The target is Holliday junction resolvase.

Target sequence: MGAKSQRKGRSGELELARLLQGYGYDVQPGRAQSYGEVPDLSGLPGVHIECKRNERLNVPEAMAQAVRDAERFQDGAPTVFHRRNRSGWLVTQRLEDWMEISQNLTHKKGELNHERKDYSDHPRPL

Starting binder sequence: SKKERKRKANLISLVILEVPIKRQLRKIERKVKERGGKPSDKDVAILKRLKREKKEVQRKLAQ

A model of the two together, with the target as the first chain:
């Protein structure tokens, strides 16, 4: 593991933070806290970010690490954000976390549909 | 637009943030039922931090 590999990891964290900021989230890299006292990335509410910028990632092992780190930091659902060169970012979560979030979204959407719709004249999709 | 994206992000964050909050509440309730007494200071601090995060998101949505 050379200096280039370490810089690639830090560069990946900065890239991800900027991308998530583009989606509207106030995600920040951990500054001077490379001692493991704070998460490497914070500001995505309810999500523990595990960032991996590797060409060969063992996804099950990355998820196990994310679970341990989420338990340590108590900052949210363990979630691995990962990419390779010339590829987009992928997101991996445990099935139970994905289902709980998805079901909460479906329930919240049902509550909002009880209120007036802003575009009430849209027909069904084709 | 950037404004609309932030609004959507904040709405989604409230939904996602409910997961760890509900889990922490259930953890506290379970421990109190099984052991009696008060919740631990550590467990309460985690819940308070999560609730502050939720209030911050709610404040952004109110702007």
């Amino acid at each position: 593991m050379g200096a280039k590999s370490q810089r690639k990891g830090r560069s990946g964290e900065l890239e991800l933070a900027r991308l998530l900021q583009g989606y509207g989230y106030d995600v920040q890299p951990g500054r001077a806290q490379s001692y493991g006292e704070v998460p490497d990335l914070s500001g995505l509410p309810g999500v523990h970010i595990e960032c991996k910028r590797n060409e060969r990632l063992n996804v099950p092992e990355a998820m196990a690490q994310a679970v341990r780190d989420a338990e340590r930091f108590q900052d949210g659902a363990p979630t691995v954000f990962h990419r390779r060169n010339r590829s987009g970012w992928l997101v991996t979560q445990r099935l139970e976390d994905w289902m709980e979030i998805s079901q909460n979204l479906t329930h919240k959407k049902g509550e909002l549909n009880h209120e007036r719709k802003d575009y009430s004249d849209h027909p069904r999709p084709l | 637009s950037k404004k609309e994206r932030k609004r959507k992000a904040n709405l989604i964050s409230l939904v996602i943030l409910e997961v760890p909050i509900k889990r922490q509440l259930r953890k506290i309730e379970r421990k109190v039922k099984e052991r009696g007494g008060k919740p631990s200071d550590k467990d309460v601090a985690i819940l308070k931090r999560l609730k502050r995060e939720k209030k911050e998101v709610q404040r952004k949505l109110a702007q």

The structures here are computed, and each outcome comes from a prediction of the interface rather than a measured affinity.

Q: What does the replacement S13I do to the starting binder?

A: It is predicted to impair binding. S13, in the binder's first helix, rests against target P45. Isoleucine keeps that contact and adds target Y25 and L44, so the contacts alone do not explain the setback. A small side chain may simply fit better against these loops. The starting sequence remains the best design so far.

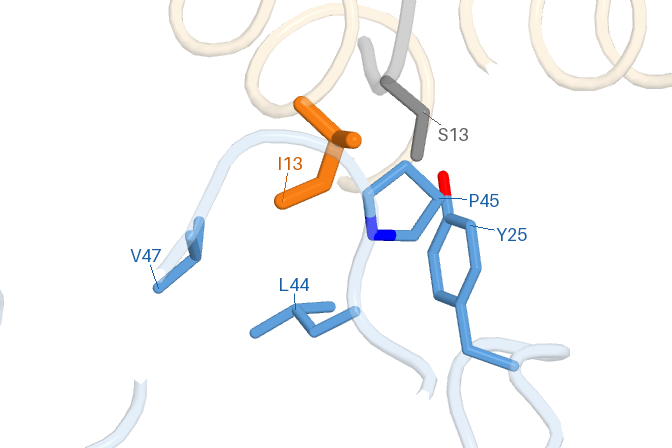
S13I is shown with the old side chain in gray, the new one in orange, and target Y25, L44, P45 and V47 in blue. The close-ups each come from a single predicted structure, whose polar contacts are dashed; the text counts only contacts that most of the models share.

Q: How does the starting binder fare with V15D and L17K together?

A: The pair is expected to reduce affinity sharply. Binder V15 originally lies against N104, L105 and K108 on a target helix, and binder L17 against the target loop at P45 and G46. The variant cannot be placed reliably. Burying charges at these hydrophobic positions is probably costly, though either replacement could be responsible.

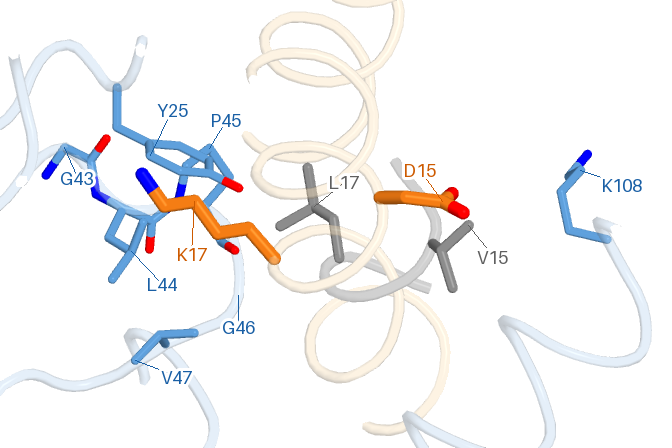
V15D and L17K are overlaid on the earlier pose, near target P45, G46 and K108.

Q: What happens with A9G and I16M instead?

A: Binding is predicted to be impaired. Binder A9 had nestled against target G24 and Y25, and binder I16 against target G46, but the new arrangement is uncertain. Glycine removes a methyl group and can loosen a helix, while methionine adds flexibility. Either might weaken the fit.

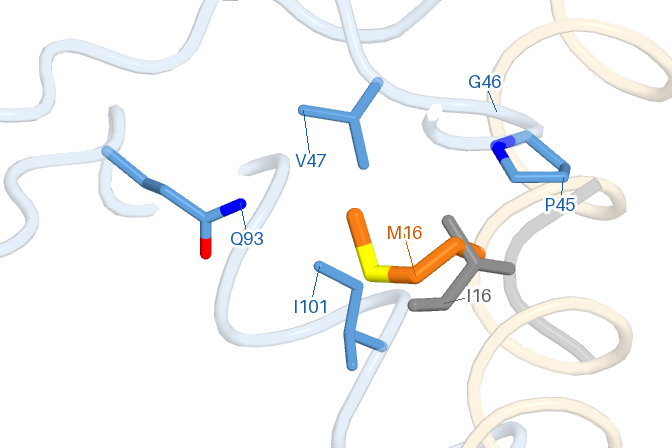
I16M appears beside target P45, G46, V47 and I101.

Q: Suppose the starting binder takes A9I, V19Y and R23H. What follows?

A: A large reduction in affinity is expected. The replacements alter the first helix where A9 meets target G24 and Y25, V19 meets target E100 and I101, and R23 forms salt bridges with target D97 and E100. No dependable pose emerges, so crowding and lost charge pairing are only possible causes.

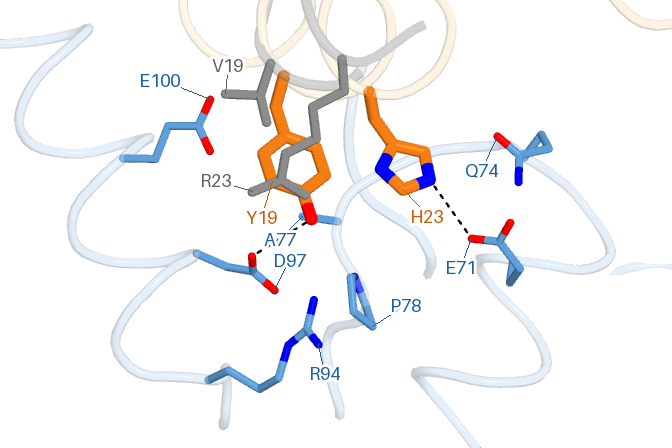
V19Y and R23H are drawn with target residues including R94, D97 and E100.

Q: What is the effect of A9D, R26M and K60R?

A: They are predicted to impair binding severely. Binder R26 only grazed target E100, and K60, in the binder's second helix, had no lasting contact. Suspicion therefore falls on the charge introduced beside target G24 and Y25, although A9D is not tested alone and the variant's placement is unresolved.

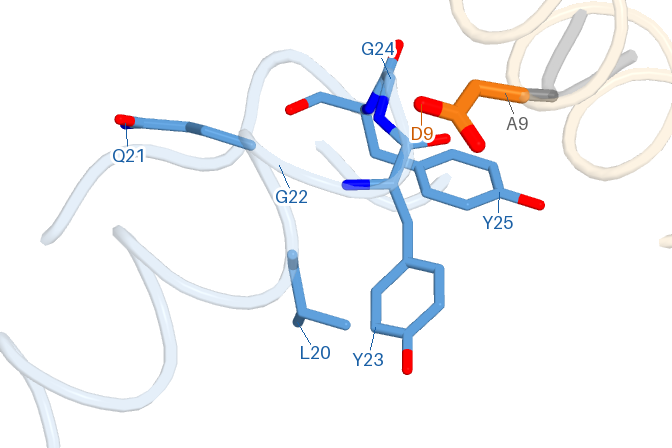
A9D is superimposed on the earlier pose, beside target Y23, G24 and Y25.

Q: How does a design with S13F, R26L and V57F compare with the start?

A: Its expected affinity is far lower. Binder S13 sat against target P45, while binder V57 and R26 merely brushed target P45 and E100, respectively. Two phenyl rings near the same proline may be too bulky, but there is no trustworthy pose to confirm it.

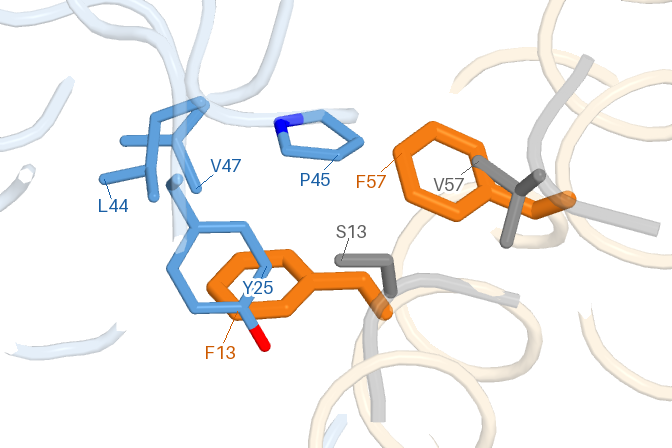
S13F and V57F are shown with target Y25, L44, P45 and V47.

Q: What does K6I do on its own?

A: Predicted binding is essentially unchanged. Binder K6 leans on target G24, whereas isoleucine hardly reaches it, and a backbone hydrogen bond appears between binder V15 and target N104. The lysine seems dispensable, but the replacement is not kept.

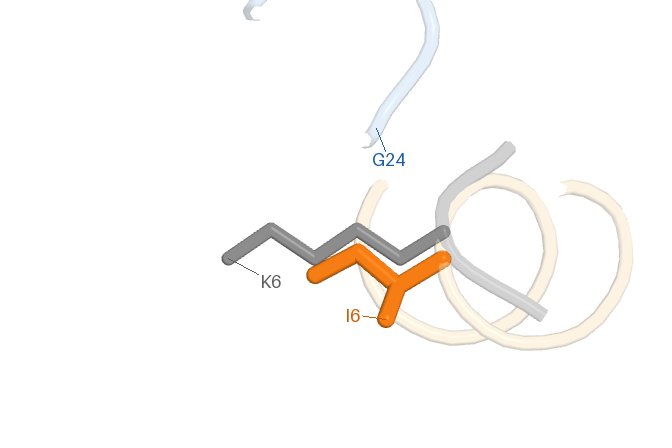
K6I is shown next to target G24.

Q: What comes of pairing S13F with L17W?

A: This design is expected to reduce affinity greatly. Both original binder residues touch target P45, and L17 also touches target G46. The variant has no well-defined position. Proline and glycine present a surface close to the backbone, which plausibly leaves little room for two large rings.

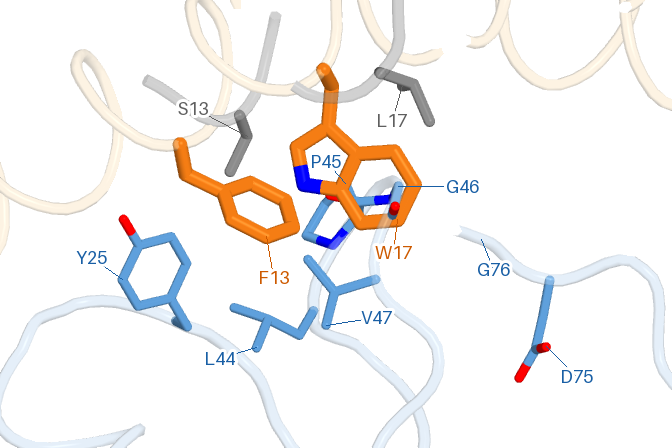
L17W and S13F are laid over the earlier pose, near target Y25, P45, G46 and D75.

Q: How does the starting binder respond to V15L?

A: The replacement is predicted to impair binding. Leucine still meets target L105 and K108, but exchanges valine's packing against target N104 for a backbone hydrogen bond. Both side chains are hydrophobic, which suggests that shape matters here and that the shorter valine suits this target helix better.

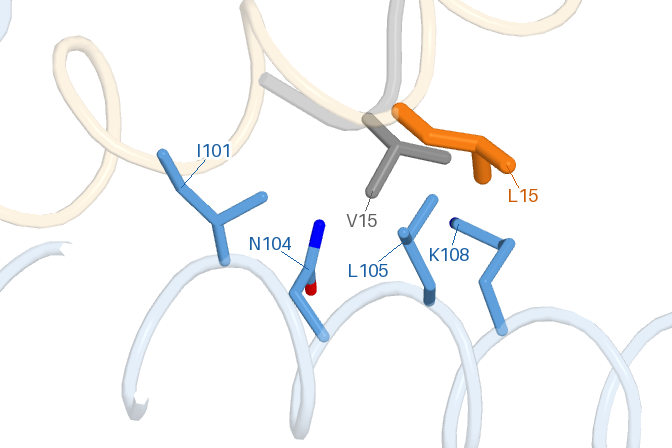
V15L is drawn with target I101, N104, L105 and K108.

Q: What about L17Y, V19H and R23K in one design?

A: Together they are expected to reduce affinity steeply. They change the binder's contacts with target P45 and G46, its packing against target E100 and I101, and its salt bridges to target D97 and E100. The new contacts cannot be assigned. Lysine preserves the charge, so the two polar rings seem likelier causes.

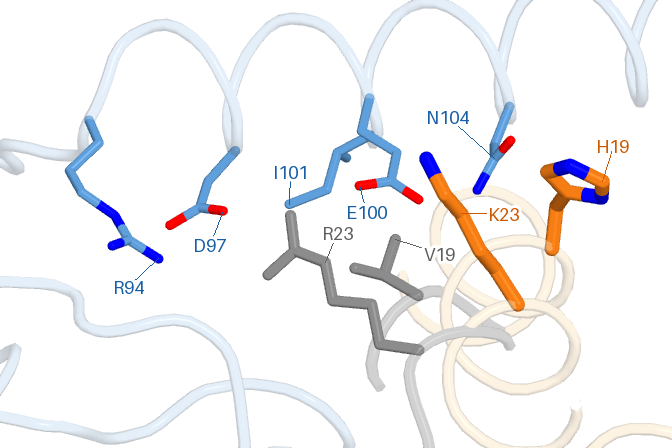
R23K and V19H are mapped onto the earlier pose, beside target D97, E100 and I101.

Q: Where do S13W and V15H leave the binder?

A: They leave predicted binding badly impaired, with no reliable docking. Compact binder residues facing target P45 and target N104, L105 and K108 give way to rings. Crowding would agree with S13I and V15L, each of which enlarged one of these positions.

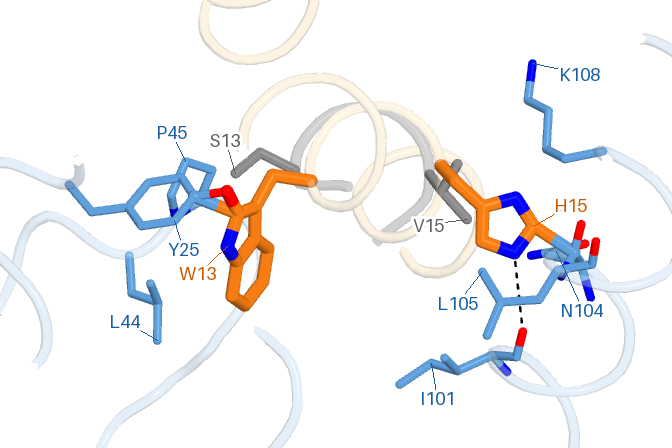
V15H and S13W appear with target Y25, P45, N104, L105 and K108.

Q: What results from K6Q, A9M and R23V?

A: Affinity is expected to drop substantially, and the binder's placement becomes uncertain. Valine cannot make arginine's salt bridges to target D97 and E100, and methionine may overfill alanine's space by target G24 and Y25. Binder position 6 tolerated isoleucine, making K6Q a less obvious suspect.

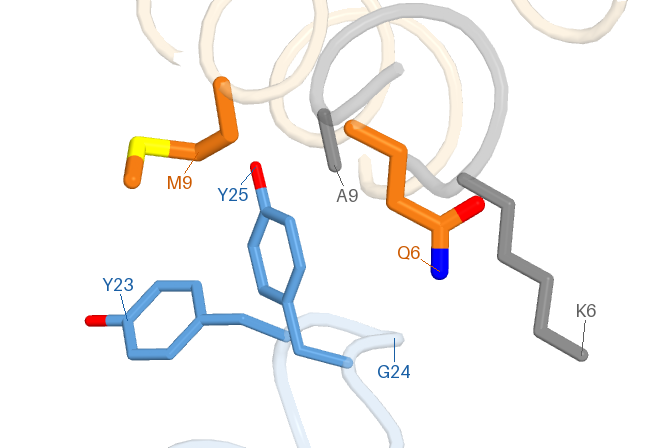
A9M and K6Q are shown near target Y23, G24 and Y25.

Q: What does L17Y do by itself?

A: It is predicted to impair binding severely. Leucine's fit against target P45 and G46 gives way to an unresolved pose, perhaps because a rigid ring cannot settle on this loop. L17Y could thus suffice to explain the earlier result with V19H and R23K, although that does not clear them.

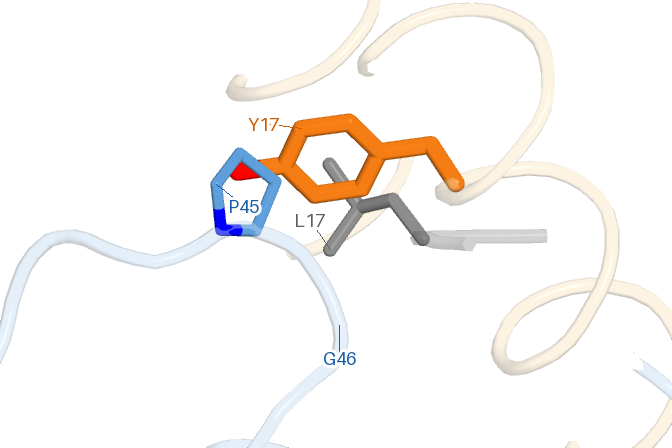
L17Y is shown beside target P45 and G46.

Q: How do L11F and P20A affect the starting binder?

A: They are expected to enhance affinity. Binder L11 had no persistent contact, but phenylalanine reaches target L105, K108, K109 and L112, where leucines and lysine stems offer a nonpolar surface. Alanine gives up proline's contact with target G46 but may steady the first helix. Binder E18 gains a salt bridge to target K108 and binder V19 meets target N104, while binder E53 leaves target P45. The replacements' contributions cannot be separated, and both pass into the best design so far.

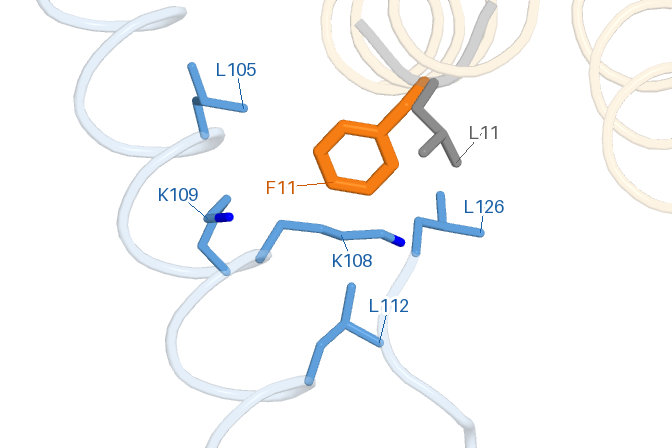
L11F is drawn with target L105, K108, K109 and L112.

Q: On that design, what do F11Y and K27H do?

A: They are predicted to impair binding greatly. Tyrosine retains target L105 and K108 but loses K109 and L112, while binder position 27 has no stable contact before or after. The added hydroxyl may be poorly suited to the nonpolar patch, though K27H could contribute. Neither is kept.

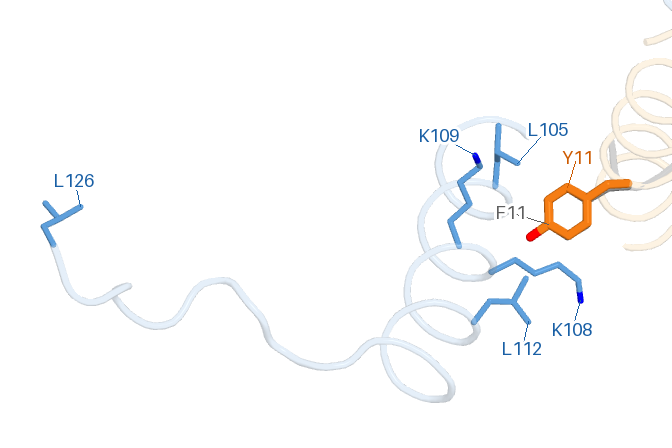
F11Y is drawn with target L105, K108, K109 and L112.

Q: What happens when the best design so far takes R23F?

A: The replacement is predicted to improve binding. Arginine formed salt bridges with target D97 and E100, but also lay near the positive target R94. Phenylalanine instead rests against target E96 and E100. Binder V15 gains packing with target I101, and binder V15 and E18 gain hydrogen bonds to target N104, which binder V19 no longer touches. Ring packing and relief of repulsion may together outweigh the lost salt bridges. Histidine, lysine and valine were tried here only alongside other replacements, so they offer no clean comparison. R23F is carried forward.

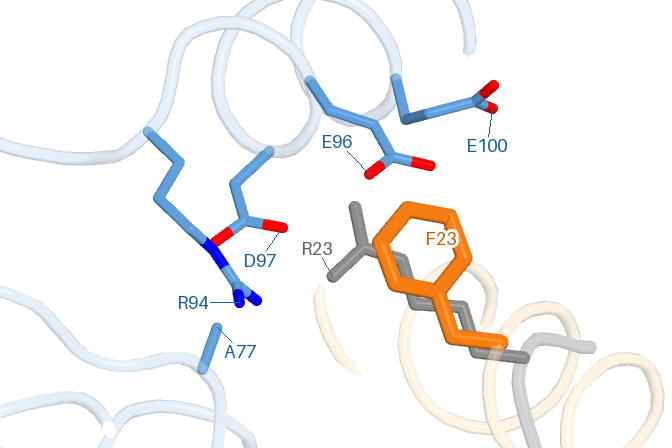
R23F appears with target R94, E96, D97 and E100.

Q: What follows from adding I16N, Q24H and K42R to that design?

A: The combination is expected to enhance affinity. Binder N16 keeps isoleucine's contacts with target G46, V47 and I101. The other two positions previously had no consistent partner, but H24 now skims target Q74, and R42, in the second helix, donates a hydrogen bond to the backbone of target R72. Binder L17 and V19 regain target G46 and N104, respectively, while binder F23 and R26 lose their contacts with target E96. The new hydrogen bond may help, but no replacement is isolated. All three are kept.

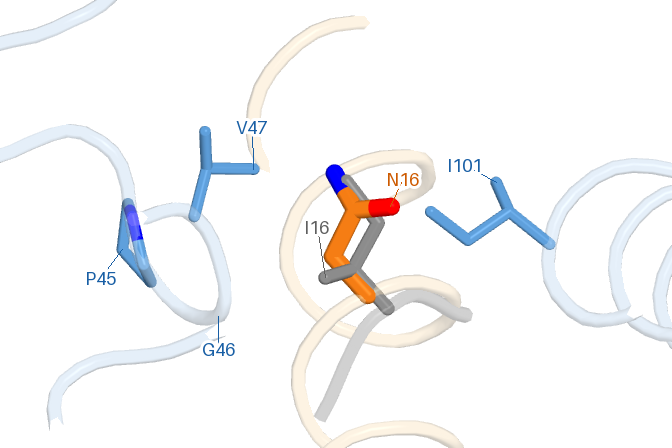
I16N is shown with target P45, G46, V47 and I101.

The best design overall carries L11F, I16N, P20A, R23F, Q24H and K42R, and is predicted to bind far better than the start.

Final binder sequence: SKKERKRKANFISLVNLEVAIKFHLRKIERKVKERGGKPSDRDVAILKRLKREKKEVQRKLAQ

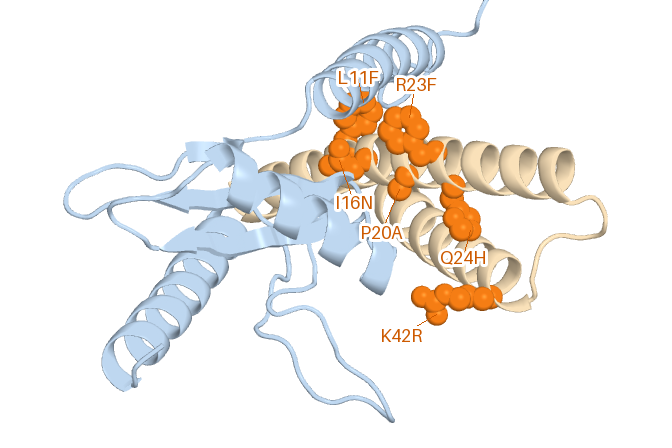
The final complex shows the target in pale blue, the binder in pale orange, and side chains that differ from the start as orange spheres.

Against this target, the predictions favor a first helix that spans both loops and helices. Facing the target loops at G24–Y25 and P45–G46, they favor small residues at binder positions 9 and 13 and leucine at 17. Every design that put larger or charged side chains there fared worse, though often with other replacements present. Facing the target's helical stretch from E100 to L112, they favor compact valines at binder positions 15 and 19 and phenylalanines at 11 and 23. Single replacements support the choices at 13, 15, 17 and 23, whereas F11, N16, A20, H24 and R42 are supported only in combination.

Polar contacts surround this core in the final model. Binder E18, K22 and K27 form salt bridges with target K108, E100 and E71, respectively, and binder R5, R42 and R49 hydrogen-bond to the backbone of target G22, R72 and Q74. The predictions favor designs that avoid bulk against the target loops and anything larger than valine at binder position 15. More tentatively, they disfavor a hydroxyl on the ring at binder position 11 and a positive charge beside target R94.